# Substitutions in a minibinder against Immunity protein 41

The starting design was a helical minibinder of 78 residues that met its target, Immunity protein 41, through its first two helices.

Target sequence: MDAYTVIARNHPWSGEFDETSFRACLYEDATWSQDEYWKVEWALFQLVGAVGSDPELRRRAFRLFSATFSLFAAHLDPNDVYTIQNMEPEKLYEAKERFQLVFEGFFAGEMPDLSAGFDERNPLLSSGS

Starting design: SLTPEEIEQKEMTAEFRRRVYDLFEEYDLNNYERRHVHANLRKFKQAIKAGELSNEQLRDLADELWNEALNWVKEQHQ

Predicted structure:
């Protein structure tokens, strides 16, 4: 699956939106899919060189960032109807920190070095060619 | 491969999802309202996963959950 397809699968108004995507699992099932997260992160690493010249890529990535960060906020708000069903508090804080660094790096055009701050390795990046 | 029953369940879910995203745009829903509406789609998907209802019962449930979401949104925007 190419990196643009991964982004499109996570965009509700694309013809490629997929109910098994990271976005769909998180919104529709209140479930953090680690396997689908790894695909999103991998895709951002592949596409960061295009962020400055592809406005549709920027728009779709921003919508995914904004939507997901809103769900982190909702999970932490005791008055909200939304809770991520499969996350321990420690895992949530780690996932949120990593998610934020990855997307901020993508929009800045320079992906972060994740090995310094996180123990979990993205298997799609570590198996590189 | 999917059975005819499973194909119909995916079609019901896809229709519900389409209505949800149309509602987001029709009323320009904020993030709290979007999450509230999504909760009803999530309940529907959970009912499918539980496997306790026939497709006829699932169609009725989808209509009920959709109408609940729509009415709630209308109340927020009167």
């Amino acid at each position: 699956m190419d990196a643009y397809t991964v982004i499109a699968r996570n965009h509700p108004w694309s013809g490629e939106f997929d109910e098994t995507s990271f976005r769909a699992c998180l919104y529709e099932d209140a479930t953090w899919s680690q396997d689908e997260y790894w695909k999103v992160e991998w895709a951002l690493f592949q596409l960061v060189g295009a962020v400055g010249s592809d406005p549709e890529l920027r728009r779709r990535a921003f919508r995914l960032f904004s939507a997901t960060f809103s769900l982190f906020a909702a999970h932490l708000d005791p008055n909200d109807v939304y809770t991520i069903q499969n996350m321990e508090p420690e895992k949530l804080y780690e996932a949120k920190e990593r998610f934020q660094l990855v997307f901020e790096g993508f929009f800045a055009g320079e992906m972060p070095d994740l090995s310094a701050g996180f123990d979990e390795r993205n298997p799609l990046l570590s198996s590189g060619s | 491969s999917l059975t005819p029953e499973e194909i119909e369940q995916k079609e019901m879910t896809a229709e519900f999802r389409r209505r949800v995203y149309d509602l987001f745009e029709e009323y320009d829903l904020n993030n709290y309202e979007r999450r509230h509406v999504h909760a009803n789609l999530r309940k529907f998907k959970q009912a499918i996963k539980a496997g306790e209802l026939s497709n006829e019962q699932l169609r009725d449930l989808a209509d009920e959950l959709w109408n609940e979401a729509l009415n709630w949104v209308k109340e927020q925007h009167q």

On binder helix 1, Lys10 and Arg17 formed salt bridges with target Glu19, Arg17 also reached target Glu28, and Tyr21 and Glu25 met target Trp13. On helix 2, Tyr32 and Arg35 sat by target Asp80, His38 lay against target Tyr27, and Leu41, Arg42 and Lys45 gathered around target Glu28 and Asp29. All structures and outcomes here were computed, and none was measured in an assay.

## Glu25→Phe and Arg42→Trp

Against the target, this form was predicted to perform worse than the start. Binder Glu25 had hydrogen-bonded to target Trp13, and binder Arg42 had rested on target Glu28, Asp29 and Ala30. With two bulky aromatics in their place, no reliable binding pose emerged, and the blame could not be divided. The start remained the working design.

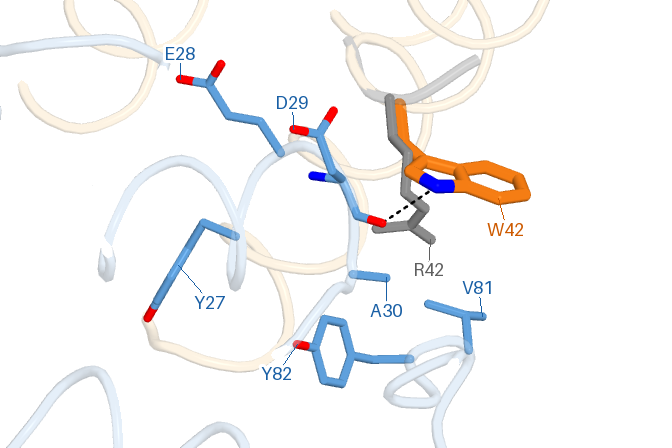
Arg42→Trp, with the old side chain in gray, the new one in orange, and target residues including Glu28, Asp29 and Ala30 in blue. Each close-up shows one of several predicted models, with close polar atoms joined by dashes; the text goes by what most predictions agree on, which may be fewer bonds.

## Lys10→Arg

Taken on its own, Lys10→Arg appeared neutral for predicted binding. Arginine kept the salt bridge to target Glu19, suggesting that either positive side chain could serve. Binder Glu25 lost its hydrogen bond to target Trp13 without evident cost. Lys10 was retained.

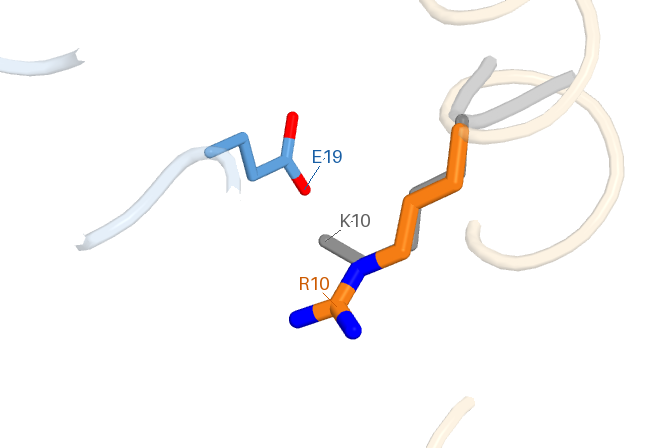
Lys10→Arg beside target Glu19.

## Trp72→Tyr

Given Trp72→Tyr, binding was expected to be essentially unaltered. This position lay on binder helix 3, where neither aromatic residue made lasting contact with the target. The substitution was not kept.

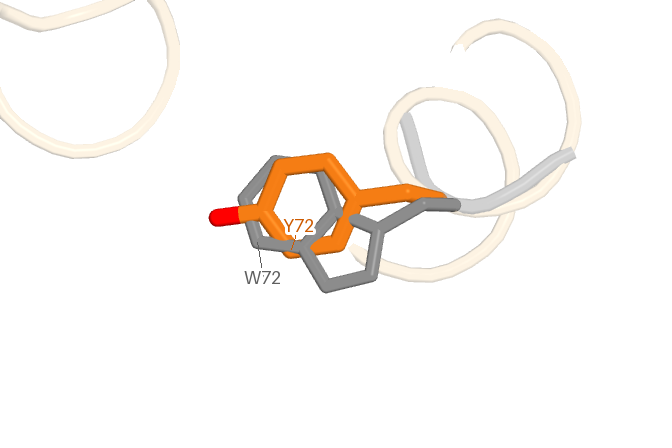
Trp72→Tyr, with no target residue near enough to draw.

## Lys10→Arg and Leu41→Val

Consider Lys10→Arg together with Leu41→Val: the pair hurt predicted binding and was dropped. The binder could no longer be placed with confidence. Since Lys10→Arg alone had been neutral, suspicion fell on valine, which is shorter than leucine, less suited to a helix, and perhaps unable to reproduce its packing against target Glu28.

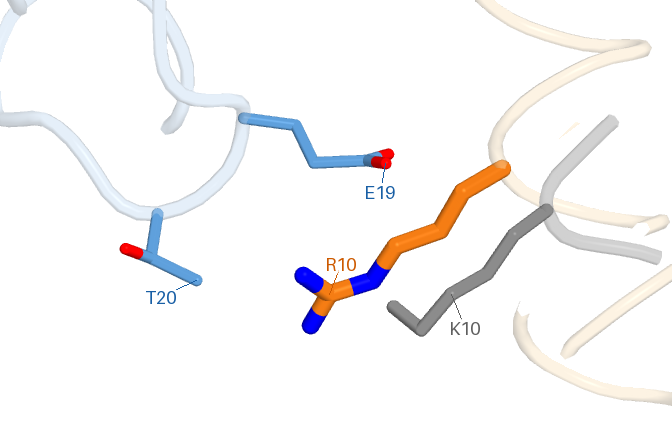
Lys10→Arg near target Glu19 and Thr20.

## Tyr21→Leu and His36→Val

For this variant, predicted affinity improved greatly, and it became the working design. Binder Leu21 lay against target Pro12 and Trp13, as tyrosine had. On helix 2, Val36 packed against target Val81, which histidine had only grazed. Compact nonpolar side chains plausibly suited both hydrophobic loop patches, although neither substitution could be credited separately.

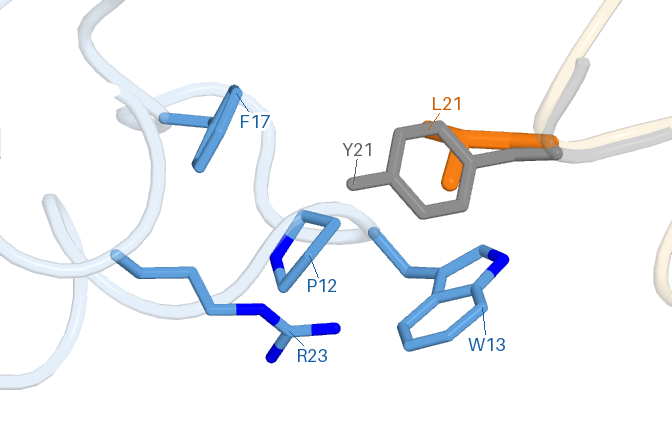
Tyr21→Leu among target Pro12, Trp13, Phe17 and Arg23.

## His38→Tyr

The His38→Tyr form was predicted to perform far better against the target than the working design. Histidine on binder helix 2 had contacted target Tyr27, whereas tyrosine spanned both Tyr27 and Glu28. The larger side chain probably covered this part of the target helix more fully. Tyr38 was carried forward.

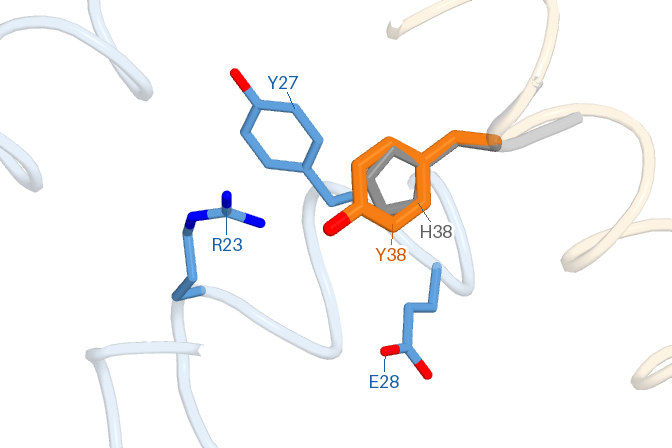
His38→Tyr with target Arg23, Tyr27 and Glu28.

## Arg35→Pro

By itself, Arg35→Pro strongly disfavored modelled binding and was rejected. Proline still touched target Leu71 and Tyr82 but gave up arginine's contact with Ala74 and salt bridge to Asp80. Binder Tyr32 also left Asp80, and binder Arg42 lost a hydrogen bond to the backbone of target Tyr27. New contacts between binder Asn31 and target Ser70 did not compensate. Proline lacks a backbone amide hydrogen, so it may also have disturbed helix 2.

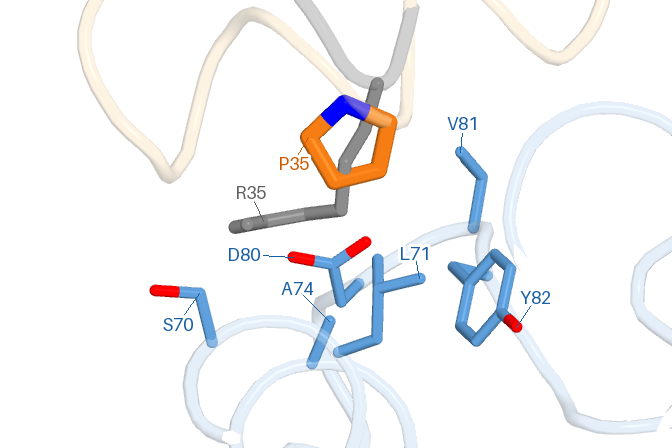
Arg35→Pro near target Leu71, Ala74, Asp80 and Tyr82.

## Asn31→Asp and Leu41→Asp

With these substitutions, binding was expected to be greatly diminished, and neither was kept. Binder Asn31 had only brushed target Ser70, while Leu41 had leaned on target Glu28. The variant gave no dependable pose. Repulsion between Asp41 and that acidic target residue was a plausible cause, though Asp31 may have contributed.

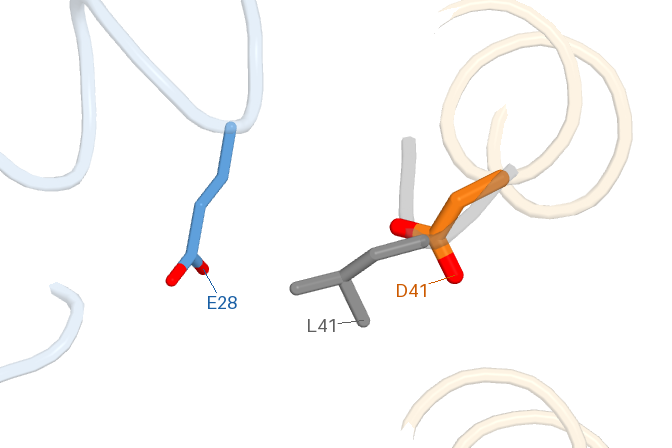
Leu41→Asp beside target Glu28.

## Tyr38→Phe

Now take Tyr38→Phe, which hurt predicted binding badly. Phenylalanine still lay against target Tyr27 and Glu28, and binder Arg35 even gained a hydrogen bond to target Ser70, so the contacts did not explain the drop. The missing hydroxyl presumably mattered, although it had shown no hydrogen bond to the target. Tyr38 stayed.

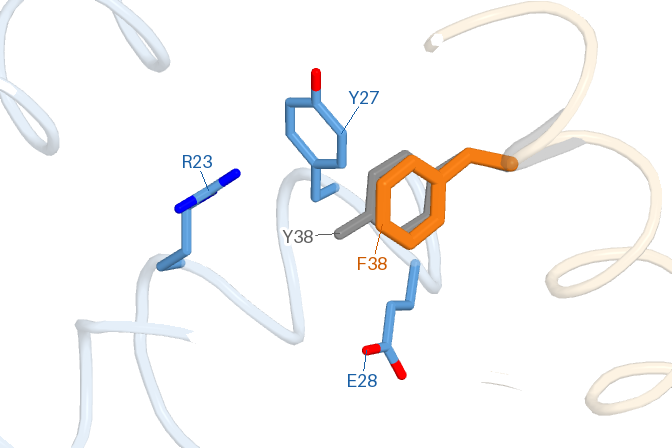
Tyr38→Phe with target Arg23, Tyr27 and Glu28.

## Leu21→Lys

For the Leu21→Lys variant, computed affinity declined. Lysine kept contact with target Trp13 but lost Pro12, and its charge probably suited this nonpolar patch poorly. Added contacts from binder Phe24 to target Trp13 and from binder Arg35 to target Ser70 did not make up the difference, so Leu21 remained.

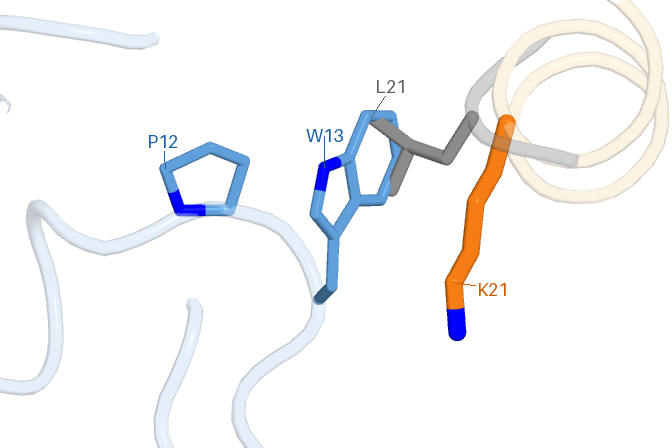
Leu21→Lys beside target Pro12 and Trp13.

## Phe24→Ile

Against the target, the Phe24→Ile form was predicted to outperform the working design, and it took over that role. Phenylalanine on helix 1 had made no consistent target contact. Isoleucine settled against target Trp13, and neighboring binder Glu25 gained packing there too. The smaller, branched side chain may have let the helix fit more closely around the indole ring.

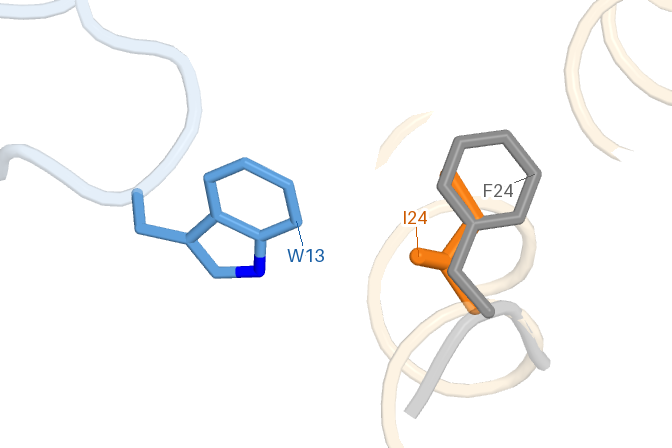
Phe24→Ile beside target Trp13.

## Tyr38→Met

In isolation, Tyr38→Met appeared to disfavor binding in the prediction and was set aside. Methionine preserved contact with target Tyr27 and Glu28, and binder Arg35 gained a hydrogen bond to target Ser70, so again the contacts left the loss unexplained. Together with the phenylalanine result, this suggested that nonpolar packing alone could not replace tyrosine.

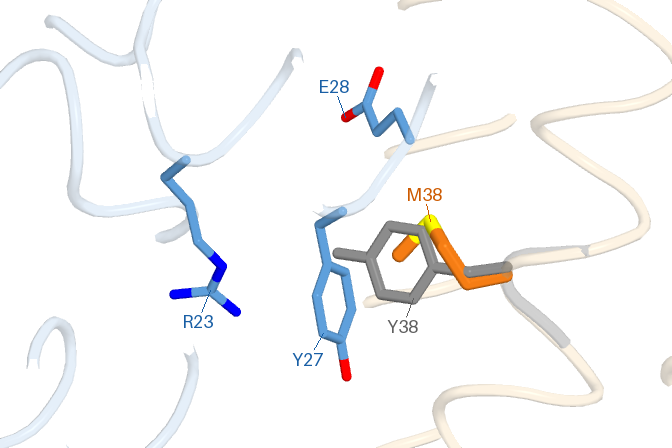
Tyr38→Met with target Arg23, Tyr27 and Glu28.

## Arg35→Lys

Given Arg35→Lys, weaker binding was expected. Lysine maintained the salt bridge to target Asp80 and the contacts with Leu71 and Ala74, but no longer packed against Asp80 or Tyr82. Binder Tyr32 lost its Asp80 contact as well. Arginine's broad, flat guanidinium group seemed to supply a fit that charge alone could not, and Arg35 was retained.

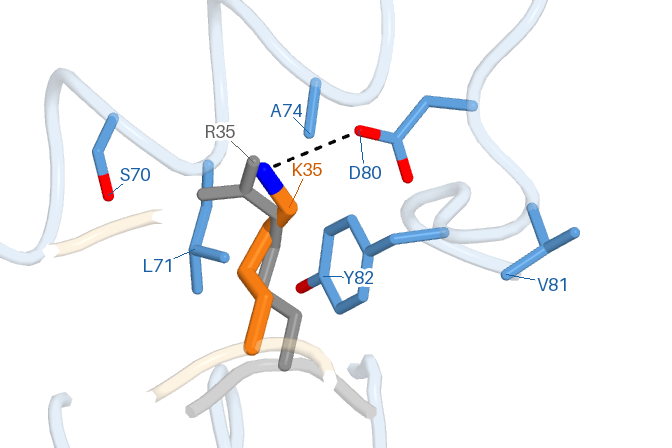
Arg35→Lys near target Leu71, Ala74, Asp80 and Tyr82.

## Arg17→Asn and Glu25→Met

Turn to Arg17→Asn with Glu25→Met, a combination that hurt modelled binding and was not adopted. Binder Arg17 had packed against target Phe17 and Glu28 and formed salt bridges with Glu19 and Glu28. The short, neutral asparagine made neither bridge and scarcely reached the surface. Binder Met25 still touched target Trp13 but lacked glutamate's hydrogen bond. Either loss could have contributed.

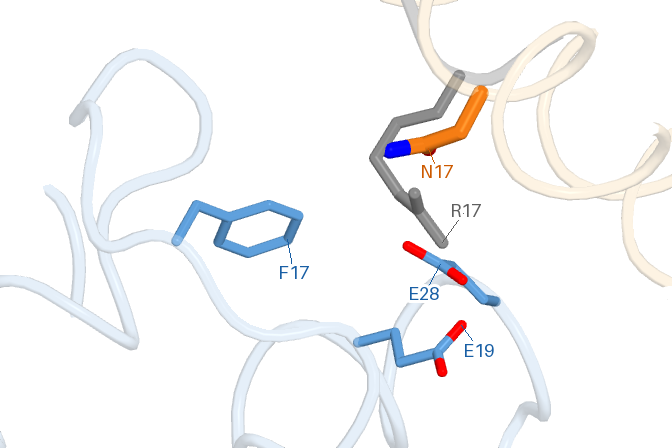
Arg17→Asn with target Phe17, Glu19 and Glu28.

## Arg17→Met

For the Arg17→Met variant, predicted affinity fell sharply. Methionine kept only the packing against target Glu28, losing target Phe17 and both salt bridges. This single substitution suggested that a long side chain was insufficient without a positive charge to pair with the two glutamates. Arg17 stayed in the working design.

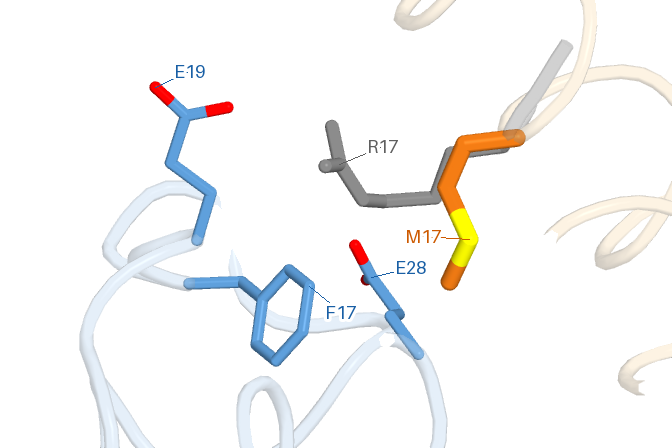
Arg17→Met with target Phe17, Glu19 and Glu28.

## Ile24→Trp and Lys45→His

This form was predicted to perform far worse than the working design and was discarded. Binder Trp24 reached target Tyr27 as well as Trp13, but His45 hardly met target Glu28 and Asp29, with which lysine had formed salt bridges. Binder Arg17 also lost its bridge to target Glu19, and binder Arg42 came away from target Asp29 and Ala30.

A new hydrogen bond from binder Tyr38 to target Glu28 and a bridge from binder Lys49 to target Asp29 did not offset this. The lost charge, the added bulk, or both may have been responsible.

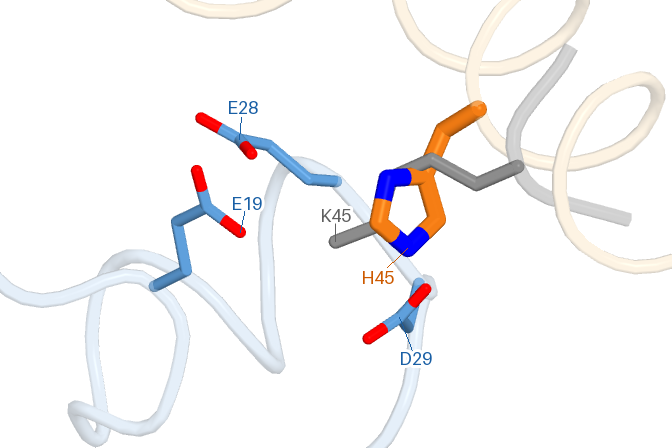
Lys45→His with target Glu19, Glu28 and Asp29.

## Arg17→Asn and Arg35→Ser

Taken together, these substitutions strongly disfavored predicted binding, and both arginines were kept. Binder Asn17 again only skimmed target Phe17 and Glu28. Binder Ser35 offered a hydrogen bond to target Asp80 in place of arginine's salt bridge and broad packing, and binder Ile24 lost touch with target Trp13. Short, neutral side chains probably loosened both helices at once.

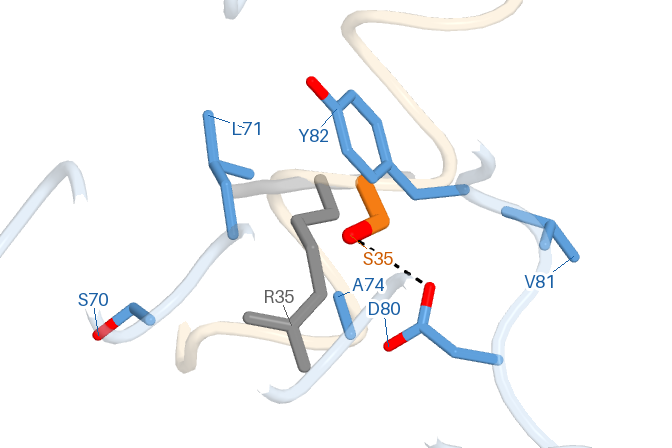
Arg35→Ser near target Leu71, Ala74, Asp80 and Tyr82.

## Glu11→Ala

With Glu11→Ala, binding was expected to stay about the same. Although this position lay on binder helix 1, next to Lys10, neither glutamate nor alanine engaged the target steadily, which likely explained the tolerance. The working design was left unchanged.

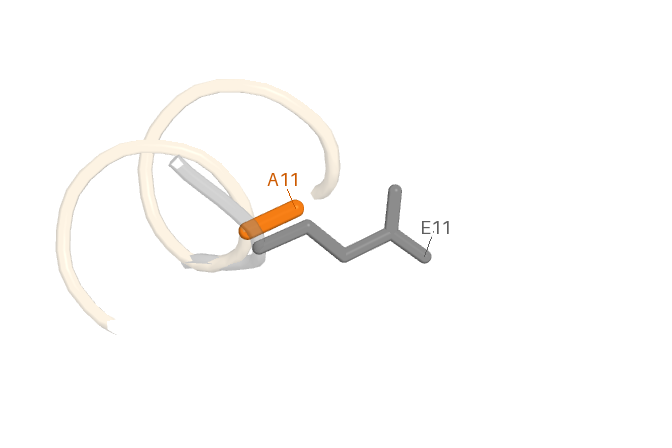
Glu11→Ala, with no target residue close enough to show.

## What the target wants from a binder

The best design carried Tyr21→Leu, Phe24→Ile, His36→Val and His38→Tyr. Its interface was modelled with confidence, and its predicted binding was far better than that of the start.

Final design: SLTPEEIEQKEMTAEFRRRVLDLIEEYDLNNYERRVVYANLRKFKQAIKAGELSNEQLRDLADELWNEALNWVKEQHQ

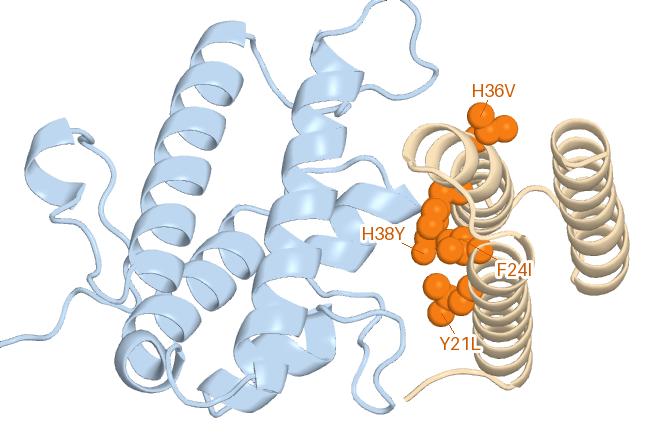
The final complex, with the target in pale blue, the binder in pale orange, and side chains that differ from the start as orange spheres.

The predictions favored long, positive side chains opposite the target's acidic residues. Binder Arg17 bridged target Glu19 and Glu28, while binder Arg35 combined a bridge to target Asp80 with packing that lysine did not match. Position 10 accepted lysine or arginine. Binder Leu41, Arg42 and Lys45 covered the area around target Glu28 and Asp29 and seemed worth preserving, although they were changed only in paired substitutions.

Around these charges, the predictions favored aliphatic side chains on the target's nonpolar loop patches: binder Leu21 and Ile24 at target Trp13, beside the hydrogen bond from binder Glu25, and binder Val36, introduced together with Leu21, at target Val81. At binder position 38, over target Tyr27 and Glu28, they preferred tyrosine to histidine, phenylalanine and methionine.

They disfavored shortening or neutralizing Arg17 and Arg35, putting proline at position 35 or lysine at position 21, and probably placing valine or aspartate at position 41. Substitutions at positions 11 and 72, which lacked steady target contacts, made little predicted difference.